# Fitting an antibody to a Crinkler effector domain

How does an antibody hold a surface made largely of loops? This site mixes exposed backbone and small polar side chains with hydrophobic spots and acidic residues. Covering the oily parts is favorable, but every polar group pulled out of water along the way needs a new partner.

Our target was a Crinkler effector protein N-terminal domain-containing protein from Glomeraceae, possibly just one domain of it: MSTVGMPIRLWCLVRGCSSAFKVVIGDGNDIDDLKEAISNKLPNDVKAIQLVLWRVNIDQSQIKATSIDDILNDEDKLEISGLTIGEAFPSIEGNNVRVIVEVPVFAEQPSASGK

The starting binder was an antibody Fv: VH: QVQLQQSDAELVKPGASVKISCKASGYTFTVLDIHWVKQKPEQGLEWIGYINLDDGNTKYNEKFKGKATLTADKSSSTAYMQLNSLTSEDSAVYFCKMYPFDYWGQGTTLTVSS VL: DIVMTQSQKFMSTSLGNRVSVTCKASQNVHKNLAWFQQKPGQSPKTLIYSASIRLSGVPDRFTGSGSGTDFTLTINNVQSEDLAEYFCQQDLRQQFTFGGGTKLEIK

Folding the sequences together gives this model.
């Protein structure tokens, strides 16, 4: 995946996990590009198309104190594939978590036998 | 493919300590949490706590504070659980699990016997 | 702490029947509820997460339903390999508690 526009650091958290992780992505890249960048940080059997992303703004020191379920709104779900990162996140400062990542379907790696 | 490999079964005396390992392989990043679960014979499951392999961030079930200590070695992708001051109530199978995915270790049987 | 209660410790049924395993939370957990299957001598296996979402490779005869405090795992057309213990687990706000389990016997 190529970087389009100005590179930014976007902090992500898998729903239910305790520690955020960073992806570097261009502000001209779109949500599909973001899903791909995130999927590269997850187990190999997780596909980018499976990811559900929400826009949030959580101070990293508050991750354990924050009820993720209470702050996720349908309007913050990043569903528009062509939306750019710059449009979705017009202002990013510091290291706040800006994306919650959910994998609704856990995919197992198929056994390679007799094929 | 992701695999969690736990250390072998242990037979120990009361009052001793034991350290159980859980090695993650087939996954090059450690952004997910490793959870530890206790199962006594013929009983249900109890959550002990979790540790993040990357930064060592932990949380414990209050029932297990002082009993269990969770540590990690990021370079080997290995989580550890130390159990102290063992009694027969600590005899159980202990599992590790990579949350939120369905990757479980095979279990480590601990037997505390005089 | 959130207490998860499975009031049925044992259930007995026949092949081909439909069974329902119930789970009650002491507080609202929304849809933060998973179901696990454990066969004797094996590690637990996740069947359902988010109350109703079946994991890949889990037969469609397993369905999860409910939200809030009352949850049900339904097994349609029970097969001999369904002989196992079934646990619910809530994971709201990084608090992880299990129900006491329900052992399914096939007669």

All the structures were models, and it was computation, not experiment, that said whether a change strengthened binding, weakened it or left it alone. I'll mark heavy-chain residues H: and light-chain residues L:, leaving the target's without a prefix. Numbering runs sequentially along each chain and follows no antibody scheme. Each variant was built from the best design so far and compared with it.

## The heavy-chain loops

Let's begin in CDR-H3 with H:F101L, which was predicted to be advantageous. The phenylalanine had rested against P43, V46 and V103, a hydrophobic patch on the target. Leucine kept P43 and V46, while new contacts appeared elsewhere: H:V31 with K41, H:L32 with L42, and H:Y99 with C17. Perhaps the smaller side chain let the surrounding loops settle closer. This became the best design so far.

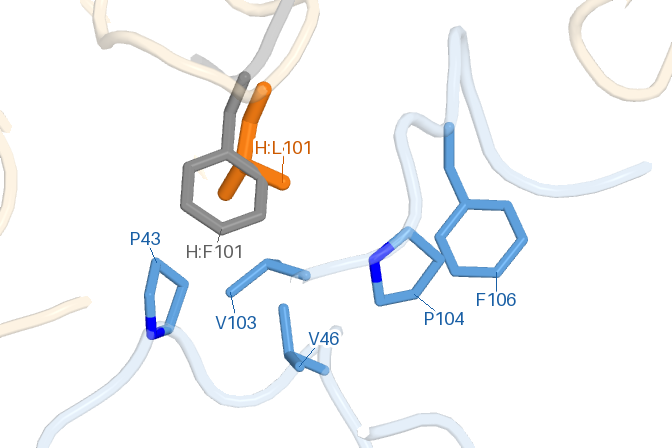
H:F101L, with the old side chain in gray, the new one in orange, and target residues P43, V46, V103, P104 and F106 in blue. Only one of the repeated predictions is pictured each time, with dashes for its possible hydrogen bonds; the text counts only contacts that most of the models share.

Two positions away, H:Y99F was tolerated, leaving predicted binding about the same. Tyrosine had lain against G16 and C17, whereas phenylalanine met only G16. Apparently neither the hydroxyl nor that touch on C17 mattered much. With nothing gained, the tyrosine stayed.

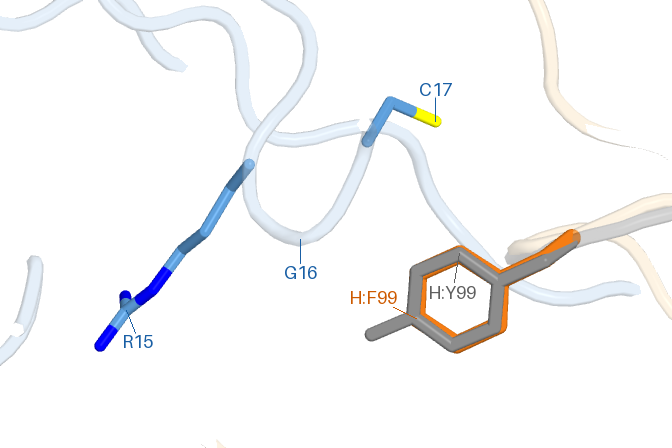
H:Y99F beside target residues R15, G16 and C17.

In CDR-H1, H:L32F was predicted to be severely damaging. Leucine had nestled among V14, L42 and P43, and with phenylalanine the complex could not be modelled reliably. The ring may have been a poor fit for that space, though we have no trustworthy contacts to confirm it.

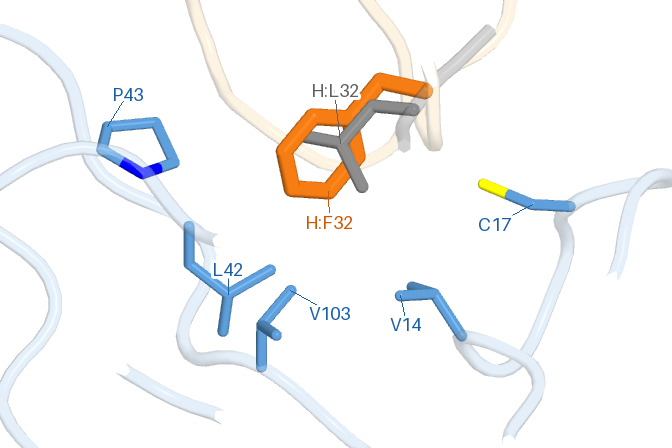
H:L32F among target residues V14, C17, L42, P43 and V103.

The pair H:Y50G/H:Y99K, spanning CDR-H2 and CDR-H3, came out as damaging in the prediction. Glycine gave up the contact that H:Y50 had made with S18, and lysine reached G16 but no longer C17. H:N57 also lost its hydrogen bond to the S18 backbone. Fresh contacts elsewhere, with C17, D69 and D70, evidently did not compensate. Removing both rings may have left this target loop poorly supported, but we cannot divide the blame.

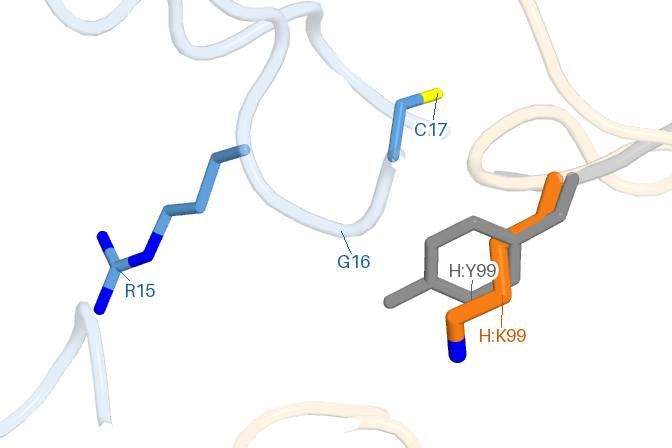
The H:Y99K change near target residues R15, G16 and C17.

Back in CDR-H1, the prediction for H:V31W was heavily damaging. Valine had touched F21 and K41, while the tryptophan variant yielded no dependable arrangement of the partners. My reading is that the indole needed more room than this spot offered.

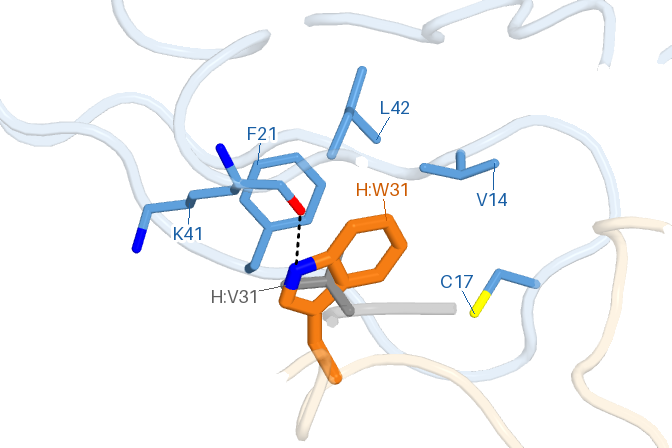
H:V31W with target residues V14, C17, F21, K41 and L42.

## Around the G16–S19 loop and the P43 patch

L:Q94L, in CDR-L3, was predicted to be damaging. Glutamine had hydrogen-bonded to the backbone of C17. Leucine instead leaned on G16, S18 and K64, and the bond from H:N57 to the S18 backbone disappeared. Notice that the new side chain touched more of the target, yet that probably could not repay the loss of polar partners for the backbone.

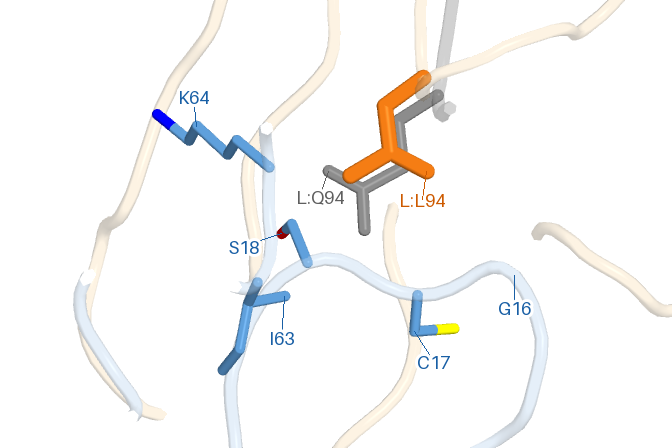
L:Q94L alongside target residues G16, C17, S18, I63 and K64.

Returning to CDR-H3, H:L101Y was computed to be damaging. Tyrosine added V103 to leucine's contacts with P43 and V46, but H:L32 let go of L42 and H:Y99 of C17. That largely recreated the pattern seen with the original phenylalanine, suggesting that a ring here held the neighboring residues off the target.

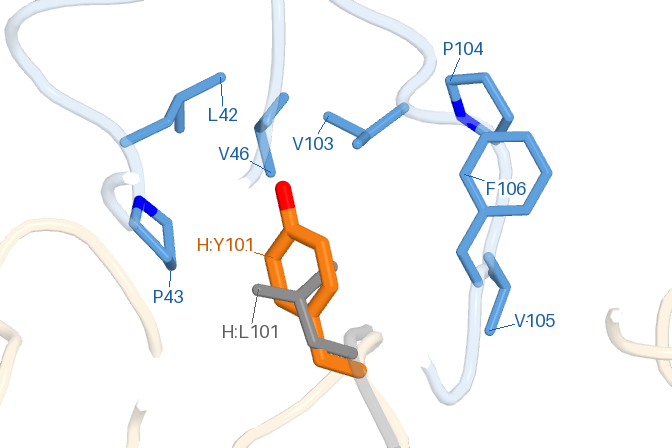
H:L101Y with target residues L42, P43, V46 and V103 through F106.

At the same position, H:L101K was predicted to be severely damaging. Lysine made no lasting contact where leucine had met P43 and V46, and the antibody shifted on the target. H:Y27 lost its bond to the K41 backbone, and both it and H:L32 came away from L42. Burying a charge against this oily patch was presumably too costly.

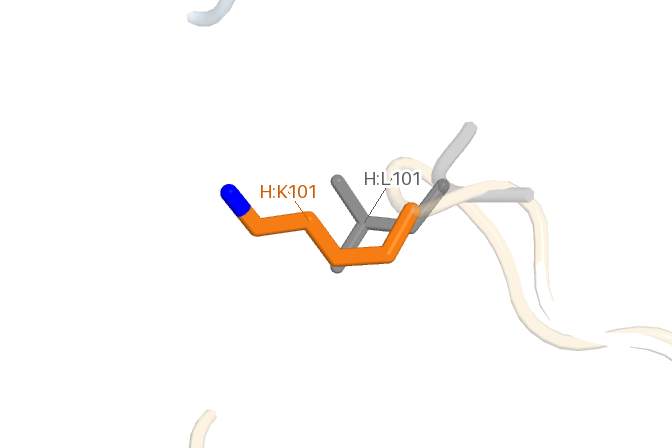
H:L101K, with the old binder laid onto the new pose and no target residue near enough to draw.

For H:D33N in CDR-H1, the computed effect was strongly damaging. Aspartate had sat against C17 and hydrogen-bonded to both the backbone and the side chain of S18. With asparagine, no credible binding geometry emerged. The two residues are nearly the same size, so the likely issue was losing the charge or trading an acceptor oxygen for a donor group.

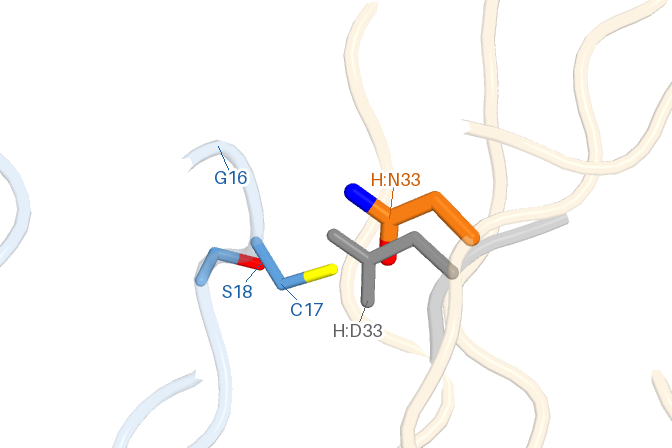
H:D33N facing target residues G16, C17 and S18.

L:F96A, in CDR-L3, was predicted to be tolerated. The ring had only grazed G16, and alanine had no consistent contact, so there seemed to be little to lose. The change was not carried forward.

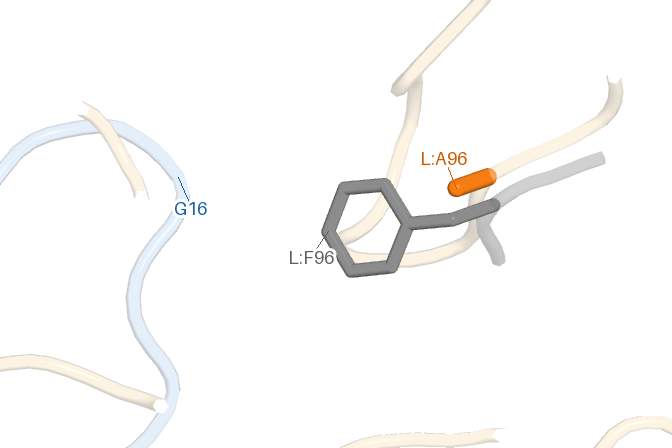
L:F96A near target residue G16.

In CDR-H2, H:N57E registered as damaging to predicted binding. Asparagine had hydrogen-bonded to K64 and the S18 backbone. Glutamate formed a salt bridge with K64 but abandoned S18. Also lost were the bonds from the H:T58 backbone to K64 and from H:Y27 to the K41 backbone, along with the packing of L:R93 against S67. An attractive charge pair was apparently worth less than the network it displaced.

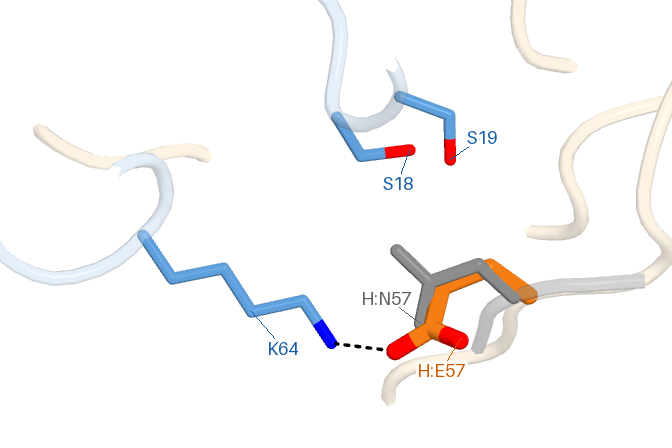
H:N57E with target residues S18, S19 and K64.

Together, H:L32I/H:N52S, in CDR-H1 and CDR-H2, were predicted to be severely damaging. Leucine had fitted against V14, L42 and P43, and asparagine against S19, but the variant could not be placed with any certainty. Isoleucine branches closer to the backbone and may have fitted badly, although the serine could also have been responsible.

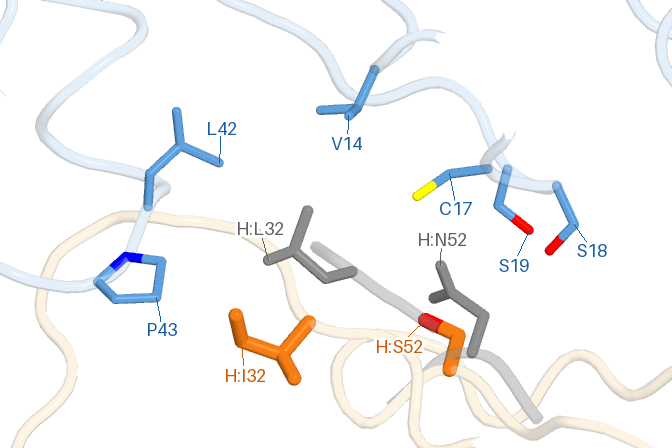
H:L32I/H:N52S laid onto the earlier design's pose, with target residues V14, C17, S18, S19, L42 and P43.

## The light chain, the acidic pair and the target's tail

L:S56I/L:L92Y changed CDR-L2 and CDR-L3 at once, and the combination was predicted to be advantageous. Isoleucine kept serine's contact with F106 while offering more nonpolar surface. At L:92, where leucine had found no regular partner, tyrosine lay against D70 and hydrogen-bonded to it. L:N32 also gained packing against D69. Either change could have supplied the benefit, and both joined H:F101L in the best design so far.

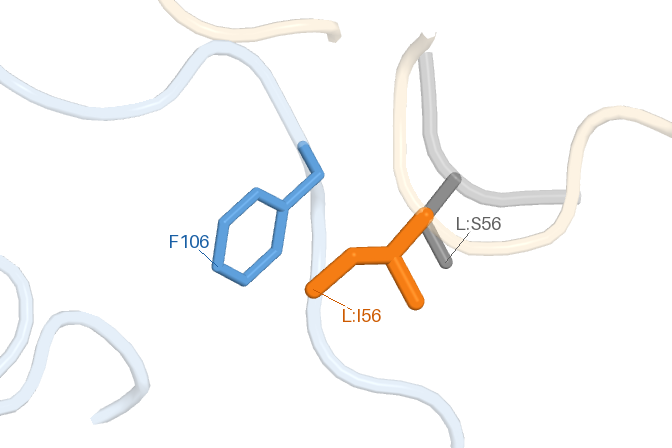
The L:S56I change beside target residue F106.

Next door in CDR-L2, the computation found L:L55A advantageous. Alanine touched V105 just as leucine had, but the backbone of L:I56 now hydrogen-bonded to the backbones of V105 and A107. Trimming the side chain plausibly let the target's tail draw close enough to pair. H:Y99 lost its contact with C17, but the variant became the best design so far.

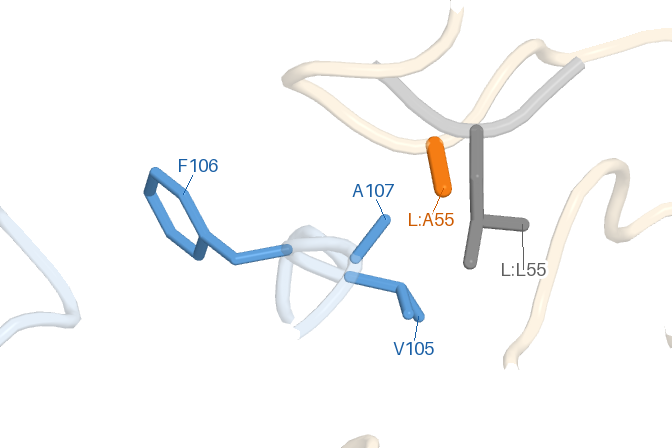
L:L55A along target residues V105, F106 and A107.

In CDR-L1, L:H30R was predicted to be tolerated, with no real gain. Histidine had merely brushed D70, whereas arginine formed a salt bridge with it. The cost of taking those charges out of water may have cancelled their attraction. Histidine was retained.

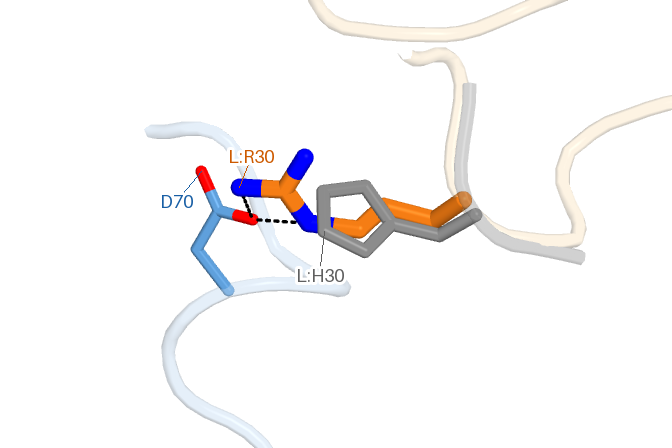
L:H30R next to target residue D70.

L:Q95P, in CDR-L3, had a damaging predicted effect. Neither side chain engaged the target steadily, so the cause was probably indirect, with proline constraining the loop. Nearby L:R93 lost its contact with S67 and its salt bridge to D70, and H:L101 parted from V46. New interactions of L:Y49 with the V105 backbone and of L:A55 with A107 did not appear to make up for this, and glutamine stayed.

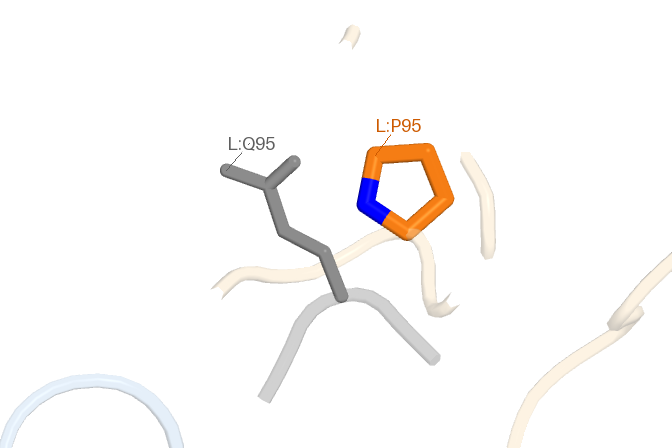
L:Q95P, with no target residue close enough to show.

## The whole interface

The best design overall carried H:F101L/L:L55A/L:S56I/L:L92Y. It was predicted to bind far better than the start, and its interface was modelled with confidence.

Here is its sequence: VH: QVQLQQSDAELVKPGASVKISCKASGYTFTVLDIHWVKQKPEQGLEWIGYINLDDGNTKYNEKFKGKATLTADKSSSTAYMQLNSLTSEDSAVYFCKMYPLDYWGQGTTLTVSS VL: DIVMTQSQKFMSTSLGNRVSVTCKASQNVHKNLAWFQQKPGQSPKTLIYSASIRAIGVPDRFTGSGSGTDFTLTINNVQSEDLAEYFCQQDYRQQFTFGGGTKLEIK

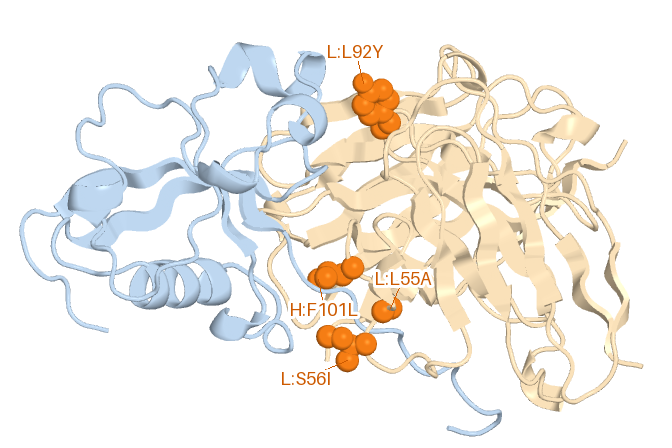
The final complex, with the target in pale blue, the binder in pale orange, and side chains that differ from the start as orange spheres.

So what does this target want from a binder? Around P43, the predictions favored modest aliphatic side chains: valine at H:31 and leucine at H:32 and H:101. Aromatic rings fared worse at all three positions, and lysine at H:101 much worse.

Along G16 to S19, they favored well-placed hydrogen bonds, especially to the target's backbone, from aspartate at H:33, asparagine at H:57 and glutamine at L:94. The hydroxyl of H:Y99 and the ring of L:F96 looked dispensable.

At the tail, they favored a small residue at L:55, with the neighboring backbone paired to V105 and A107. Isoleucine at L:56 against F106 and tyrosine at L:92 against D70 earned their place only as a pair.

The predictions argued against crowding the hydrophobic patch, putting proline at L:95, or trading hydrogen bonds to the target's backbone for extra packing or a salt bridge.